# Redesigning an antibody against a DUF4387 protein

The target was a DUF4387 domain-containing protein from *Jannaschia*, possibly just one domain of it.

Target sequence: MSELGQIVERIRSKNAGPFWITIDIFCNADGYERVVVIPTEVFAERLRASGLKRFDLPELNVVKISLPRPQIQGSARDRDMHGAALANVLTGMPVL

Starting antibody Fv, numbered sequentially along each chain: VH: QVQLLESGGKLVKPGGSLRLSCAASGFTFSESIMIWIRQAPGKGLEWISYIDSGGDEKIYADSLMGRFTISRDNAKNSLYLQMNSLRTEDTAVYYCARVGMTVTEDGYDVPAISHWGQGTLVTVSS VL: DIVMTQSPLSLPVTPGEPASISCRSSQSLLEGLPFPLLEWYLQKPGQSPQLLIYLASNRFSGVPDRFSGSGSGTDFTLKISRVEAEDAGVYYCMQSVSEHITFGGGTKVEIK

Predicted structure:
Amino acid sequence: MSELGQIVERIRSKNAGPFWITIDIFCNADGYERVVVIPTEVFAERLRASGLKRFDLPELNVVKISLPRPQIQGSARDRDMHGAALANVLTGMPVL
Amino acid sequence: QVQLLESGGKLVKPGGSLRLSCAASGFTFSESIMIWIRQAPGKGLEWISYIDSGGDEKIYADSLMGRFTISRDNAKNSLYLQMNSLRTEDTAVYYCARVGMTVTEDGYDVPAISHWGQGTLVTVSS
Amino acid sequence: DIVMTQSPLSLPVTPGEPASISCRSSQSLLEGLPFPLLEWYLQKPGQSPQLLIYLASNRFSGVPDRFSGSGSGTDFTLKISRVEAEDAGVYYCMQSVSEHITFGGGTKVEIK
Repeated sequence: MSELGQIVERIRSKNAGPFWITIDIFCNADGYERVVVIPTEVFAERLRASGLKRFDLPELNVVKISLPRPQIQGSARDRDMHGAALANVLTGMPVL
Repeated sequence: QVQLLESGGKLVKPGGSLRLSCAASGFTFSESIMIWIRQAPGKGLEWISYIDSGGDEKIYADSLMGRFTISRDNAKNSLYLQMNSLRTEDTAVYYCARVGMTVTEDGYDVPAISHWGQGTLVTVSS
Repeated sequence: DIVMTQSPLSLPVTPGEPASISCRSSQSLLEGLPFPLLEWYLQKPGQSPQLLIYLASNRFSGVPDRFSGSGSGTDFTLKISRVEAEDAGVYYCMQSVSEHITFGGGTKVEIK
């Protein structure tokens, strides 16, 4: 069992305007082949996100994920994740 | 139903200060990004500021030059705009607006500026 | 900041005829996203603005199907297939791809 961060070269998350977050998963060719087959629902469940959109960029070996910024107040563990911190959530995601 | 009610607009002299309020009802206020937008008489819409649901992230238009402060009190379902060092160019109707979630035909929840208040008039004049 | 340019500034229309409003952005509204972050609003006389279209082409709840939005990257269009008297007002486009939200200058639709 590997973590996503051990398979990919870099994961970057940042705000995209006031309403969206983008996450770029930068891979080499071997890593991309492993990441691109991960179902979108797995990313959505890991991030606890609705409205997640995915865009695969095979020419760049990048998987790009966009989601609405979290807007719900509640448990700090469940809902206080900021844009930059979401890369860390994916870094620890188990693969396989 | 969603309701947003701005208050506090009045005549003030240049260099003065004023605090605007927006009372919200009909939605979970603490879950929404909130926005201030203004419209000078006979002019178009100008975004002023937005604040995230927790009140931790506040972004302002550069044209304000640090003179305005957005804040919220989630316990009172209220949004505020503190305006300092007012200038005649700040004369406008000030709108409170709410970011709501809507569903695309693909079934995805997406944010949009879905609701606006009626506005409150601020006049800055000698 | 991203500049939003609307045309025409004023649009007199005979009831029942189509209307078309253009919005152009100074940079792509698709950067880093699979869809354009472009909204359209109508401000009727004496009223606050109301949302018509989001993500360039999706009608907001309650908006009649005579309104349609289209466009790509930097060029966007709002169309009204058959203008009605209640459609009079000022139409604004808006981008939210940048943290600094900007509006177009507005297009005033007048019923002749």

All structures here, and every gain or loss in binding, were computational predictions that no experiment confirmed.

## Light-chain P34G and V97A

P34 rested against target K53, while V97 made a backbone-to-backbone hydrogen bond with target G17. Together, the changes were predicted to strengthen binding, and this candidate became the running best. A97 kept the bond, which needs no particular side chain. G34 only grazed target F55, but neighbouring F35 gained contact with target S66 as L33 left target W20. Glycine may have let the loop resettle.

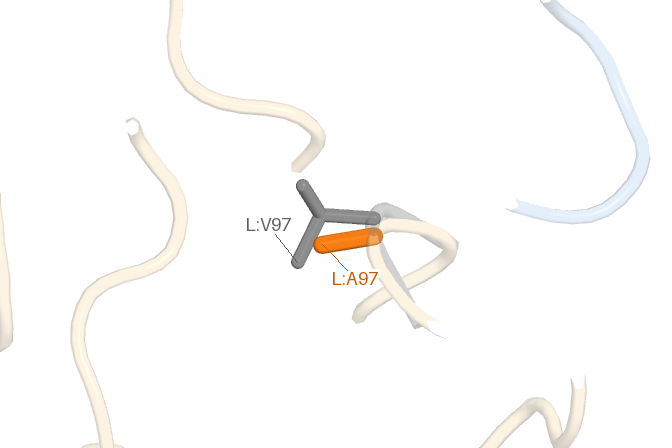
Light-chain V97A, with the old side chain gray and the new one orange; target residues, blue in other close-ups, are too distant to appear. Here and below, any dashes link polar atoms that lie close in one sampled model; only those that persist from model to model count as bonds in the text.

## Heavy-chain S30R and T104D

S30 brushed target Q71, and T104 had no lasting target contact. Predicted binding strengthened, so both changes were kept. R30 found no steady partner, whereas D104 formed a salt bridge with target K53. That charge pairing was the likelier source of the gain.

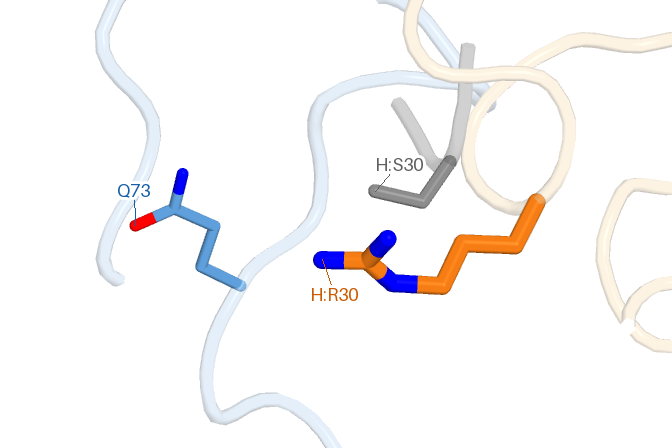
Heavy-chain S30R near target Q73.

## Heavy-chain E57K and light-chain L33F

E57 formed a salt bridge with target R69, and L33 lay against target A16. The pair was predicted to weaken binding and was dropped. F33 still met A16, but K57 put a positive charge beside R69, probably turning attraction into repulsion.

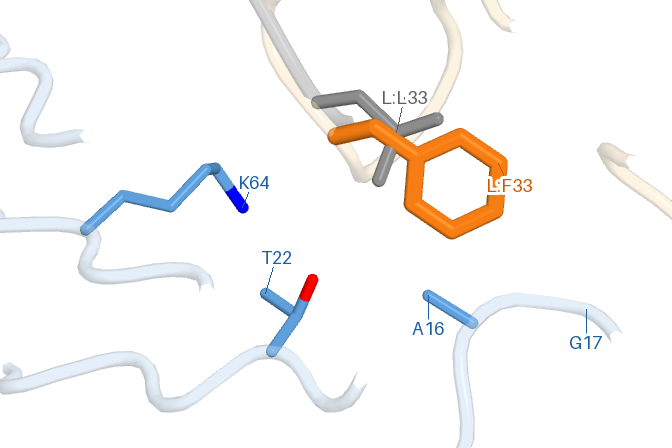
Light-chain L33F with target A16, G17, T22 and K64.

## Light-chain G32E

The backbone of G32 hydrogen-bonded to target K64. Glutamate here was predicted to strengthen binding and joined the running best. E32 lost that bond and only skimmed target F55 and K64, so direct contacts did not explain the gain. Longer-range attraction to the lysine may have helped.

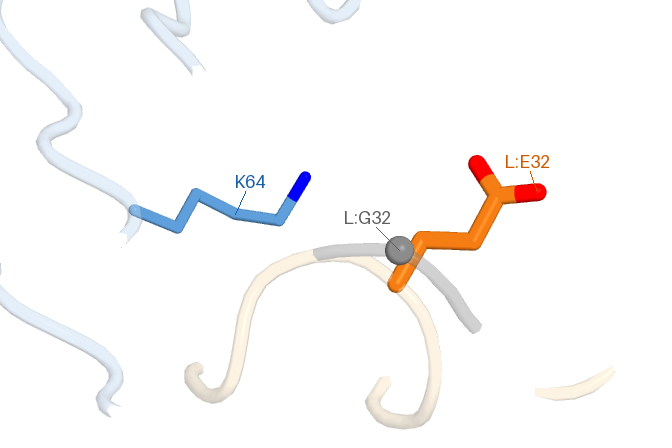
Light-chain G32E beside target K64.

## Light-chain L55F and E99Y

L55 lightly touched target K53, as E99 did target G17. Predicted binding weakened sharply, leaving the running best unchanged. F55 met target W20 and K53, and Y99 met N15 and G17, but heavy-chain V110 lost W20 and light-chain A97 lost its hydrogen bond. The rings apparently displaced useful contacts.

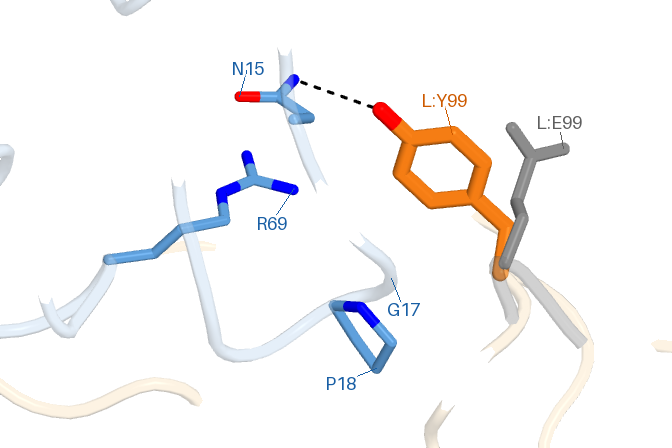
Light-chain E99Y with target N15, G17, P18 and R69.

## Heavy-chain D104G

D104 held the salt bridge to target K53. Replacing it was predicted to weaken binding, so aspartate stayed. G104 had no stable contact, heavy-chain Y108 left target G51, and the light-chain A97 bond disappeared. This single change supported the idea that the salt bridge mattered.

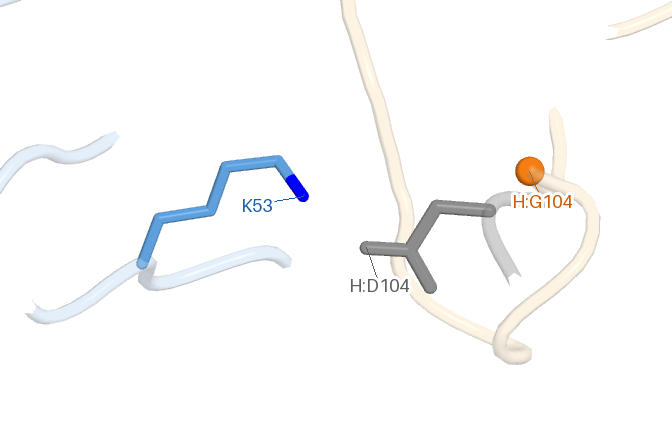
Heavy-chain D104G and target K53.

## Heavy-chain E31P

E31 sat against target Q71. The model predicted weaker binding with proline, which was discarded. P31 only brushed target P70 and Q71. New contacts appeared elsewhere, but heavy-chain I35 lost target F19, Y108 lost G51, and the light-chain A97 bond broke. Proline's rigid backbone may have shifted the fit.

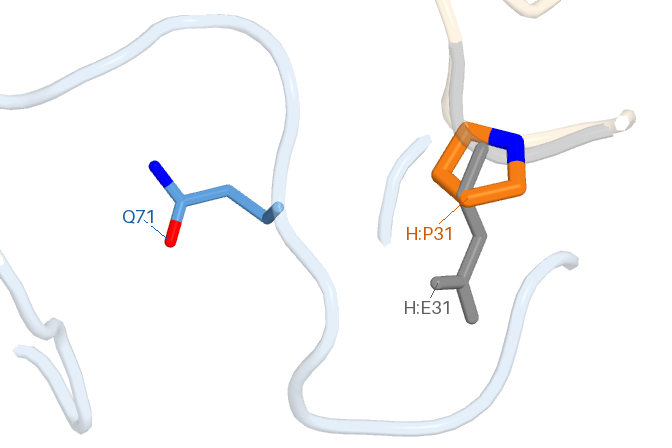
Heavy-chain E31P near target Q71, with the old binder overlaid on the new pose.

## Light-chain L33I and I101E

L33 contacted target A16 and T22, while I101 covered target P18 and F19. This candidate was predicted to weaken binding greatly and was set aside. I33 traded T22 for W20 and S66, and E101 retained only P18. Placing a charge against that nonpolar patch was probably the larger cost.

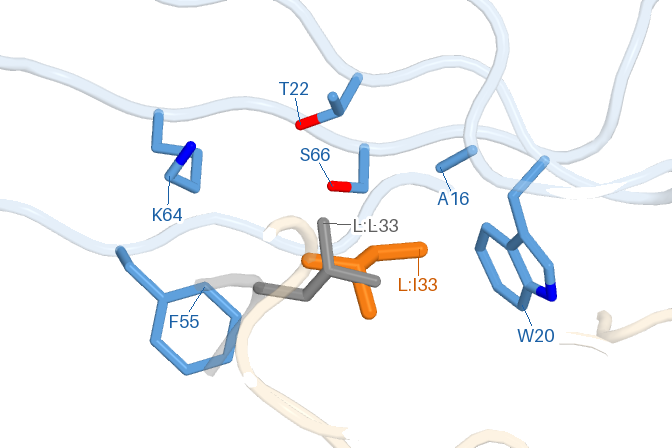
Light-chain L33I among target A16, W20, T22, F55, K64 and S66.

## Heavy-chain E31Q and P111L

E31 leaned on target Q71, and P111 nestled against target F19, W20 and P68. A large predicted weakening of binding ruled out the pair. Q31 kept only faint contact and L111 lost W20. Heavy-chain M101 also left P68, and the light-chain A97 bond went. Leucine may have fitted poorly where compact proline had shaped the loop.

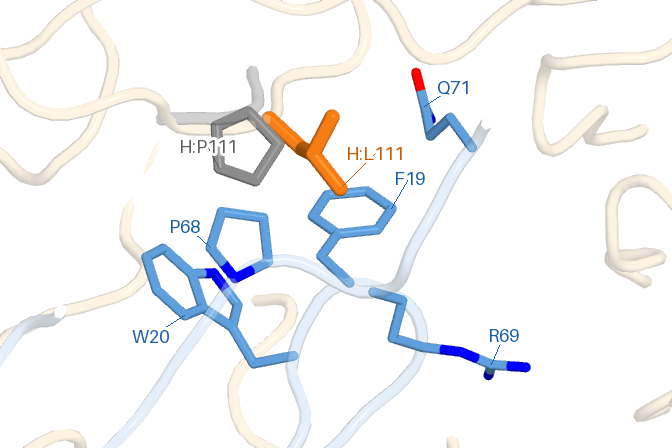
Heavy-chain P111L with target F19, W20, P68, R69 and Q71.

## Heavy-chain S53H and light-chain L37Y

S53 grazed target P70 and Q71, while L37 pressed on target W20. Binding was predicted to weaken substantially, and neither change was kept. H53 remained peripheral. Y37 reached both F19 and W20, but heavy-chain V110 lost W20 and the light-chain A97 bond was lost, suggesting crowding around the tryptophan.

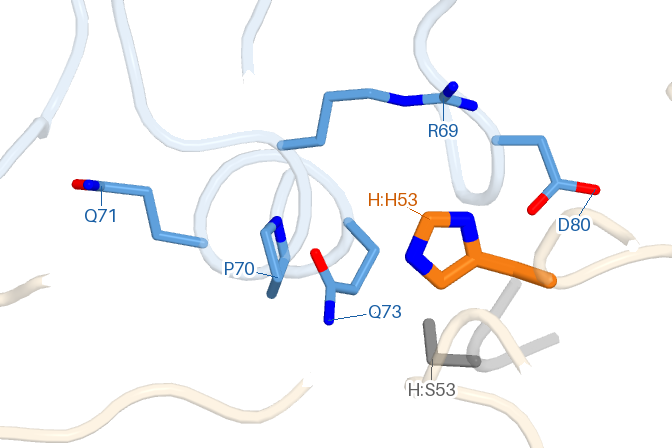
Heavy-chain S53H near target R69, P70, Q71, Q73 and D80.

## Light-chain E39Y

E39 just reached target F19. Tyrosine was predicted to weaken binding, so the running best stood. Y39 made fuller contact with F19, yet the light-chain A97 bond to target G17 vanished. Accommodating the ring may have nudged the target's loop out of position.

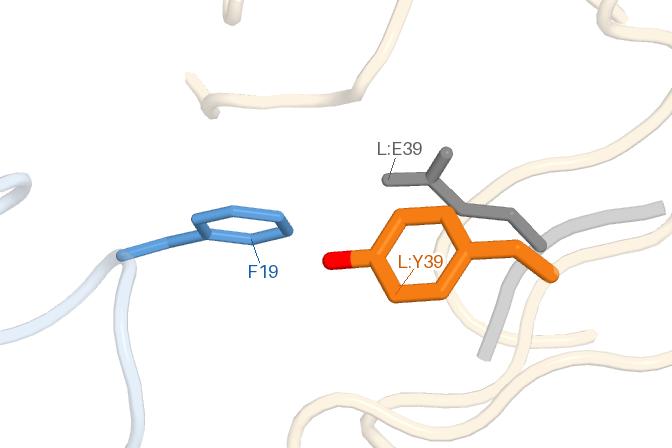
Light-chain E39Y beside target F19.

## Heavy-chain I33H and light-chain E31L

I33 lay against target F19, and E31 skimmed target F55. The prediction was weaker binding, and the candidate was dropped. H33 left F19 for glancing contacts with R69 and P70, while L31 had no steady partner. Losing nonpolar cover on F19 plausibly outweighed a new hydrogen bond from heavy-chain Y50 to the target P18 backbone.

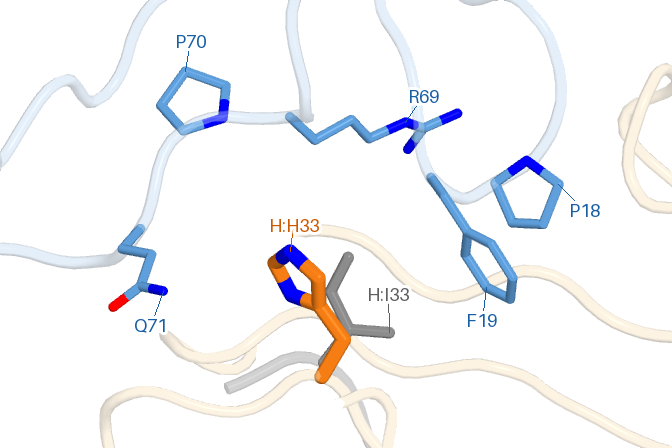
Heavy-chain I33H with target P18, F19, R69, P70 and Q71.

## Heavy-chain P111F

In the running best, P111 still touched target F19, W20 and P68. Phenylalanine was predicted to weaken binding severely and was rejected. The complex could not be modelled reliably, so its contacts were unknown. As with leucine, extra bulk or the loss of proline's backbone constraint may have been responsible.

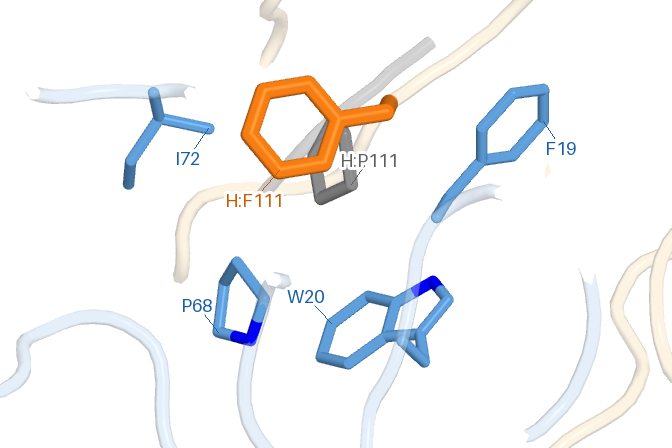
Heavy-chain P111F with target F19, W20, P68 and I72.

## Light-chain L33R and S98I

L33 rested on target A16 and T22, and S98 brushed target G17 and P18. These changes were predicted to weaken binding and went no further. I98 added no firmer contact, while R33 only skirted A16, F55, K64 and S66. Arginine probably gave up useful packing and sat poorly near the lysine.

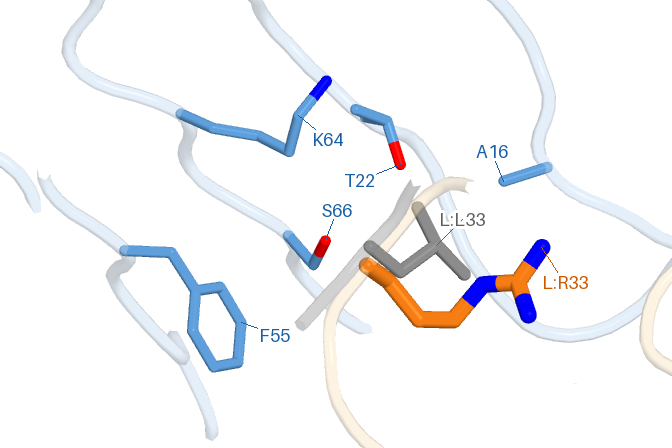
Light-chain L33R among target A16, T22, F55, K64 and S66.

## Heavy-chain S53N and V99L

S53 lay at the edge of target P70 and Q71, and V99 contacted target F19. Predicted binding weakened, so both original residues stayed. N53 gained contact with target Q73 and L99 still met F19, leaving no clear explanation in the contacts.

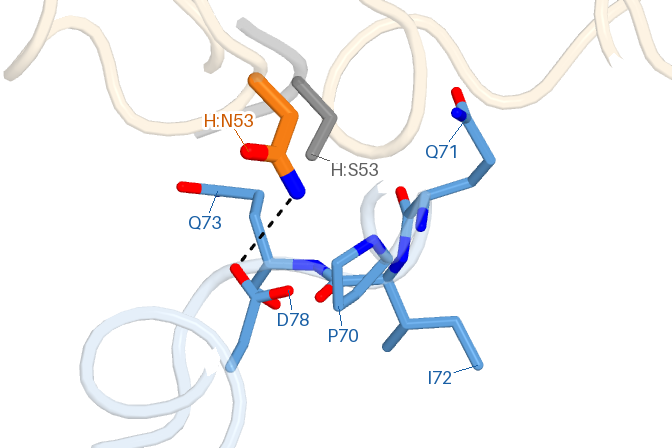
Heavy-chain S53N near target P70, Q71, I72, Q73 and D78.

## Heavy-chain V110T

V110 sat against target W20. The swap was predicted to weaken binding and was not retained. T110 hardly reached W20, and the light-chain A97 bond was lost. Threonine resembles valine in shape but replaces a methyl with a hydroxyl, so this spot seemed to favor a nonpolar surface.

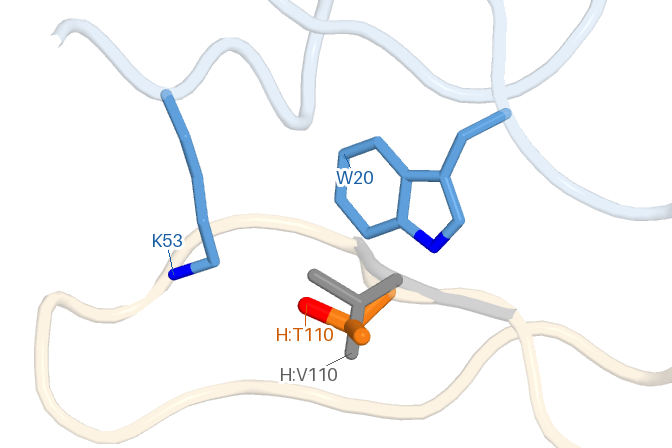
Heavy-chain V110T with target W20 and K53.

## Heavy-chain R30G and light-chain A97S

R30 now grazed target Q71, while A97 made its backbone bond to target G17. With binding predicted to weaken, the running best held. G30 had no lasting contact, and S97 only brushed A16 and G17. The missing hydrogen bond was a plausible cause, though neither change was tested alone.

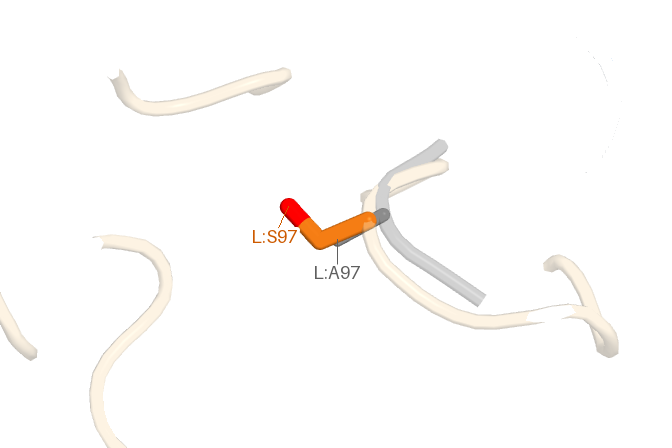
Light-chain A97S, with no target residue near enough to draw.

## Heavy-chain Y50L and D109F

Y50 lay on target P18, and D109 lightly touched target S50, G51 and P68. The combination was predicted to weaken binding and was discarded. L50 reached P18 and F19, and F109 settled against S50, but heavy-chain Y108 lost G51. The new nonpolar contacts apparently did not make up for what was removed.

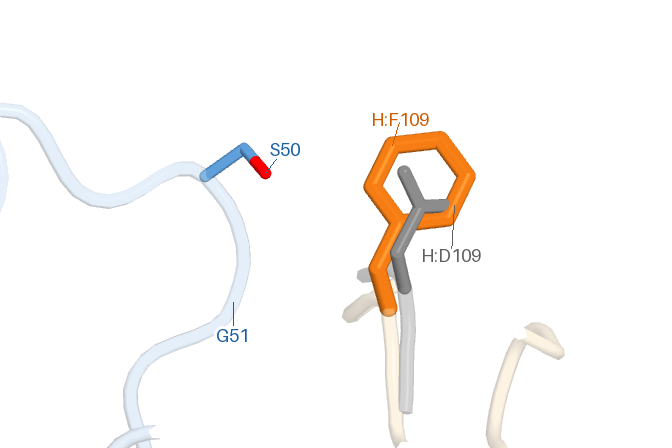
Heavy-chain D109F beside target S50 and G51.

## The overall best design

The best design carried heavy-chain S30R and T104D with light-chain G32E, P34G and V97A. It was predicted to bind far more strongly than the starting antibody, although confidence in its modelled interface was only moderate.

Final sequence: VH: QVQLLESGGKLVKPGGSLRLSCAASGFTFRESIMIWIRQAPGKGLEWISYIDSGGDEKIYADSLMGRFTISRDNAKNSLYLQMNSLRTEDTAVYYCARVGMTVDEDGYDVPAISHWGQGTLVTVSS VL: DIVMTQSPLSLPVTPGEPASISCRSSQSLLEELGFPLLEWYLQKPGQSPQLLIYLASNRFSGVPDRFSGSGSGTDFTLKISRVEAEDAGVYYCMQSASEHITFGGGTKVEIK

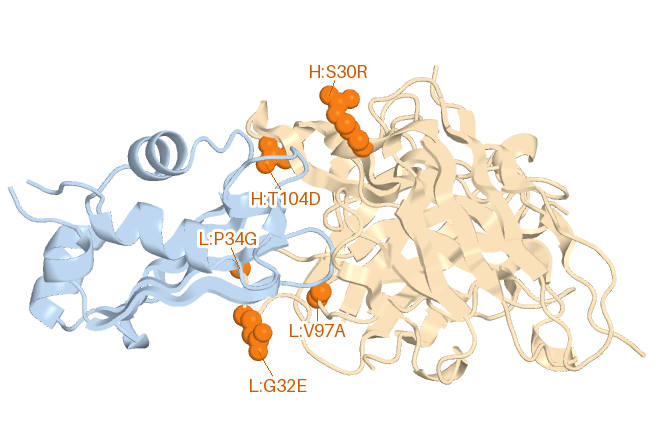
The final complex, with the target pale blue, the binder pale orange and side chains that differ from the start as orange spheres.

## What this target wants from a binder

The predictions favored close nonpolar packing around target P18, F19 and W20. Heavy-chain I33, I35, V99 and I113 surrounded F19, while heavy-chain V110 and light-chain F35 and L37 covered W20. Compact heavy-chain P111 spanned both rings and P68. Heavy-chain Y50 and light-chain S96 and I101 met P18, and light-chain L33 covered A16 and T22.

Around that core, the predictions favored acidic side chains near the target's positive charges: heavy-chain D104 for K53, heavy-chain E57 for R69 and, less clearly, light-chain E32 near K64. They also favored keeping the backbone bond from light-chain A97 to G17, which many weaker candidates lost.

Changes to avoid, on these predictions, were positive charges beside R69 or K64, polar replacements in the nonpolar core, and larger side chains crowding F19 or W20. Some of these lessons rested on paired changes, but added contacts alone repeatedly failed to improve predicted binding.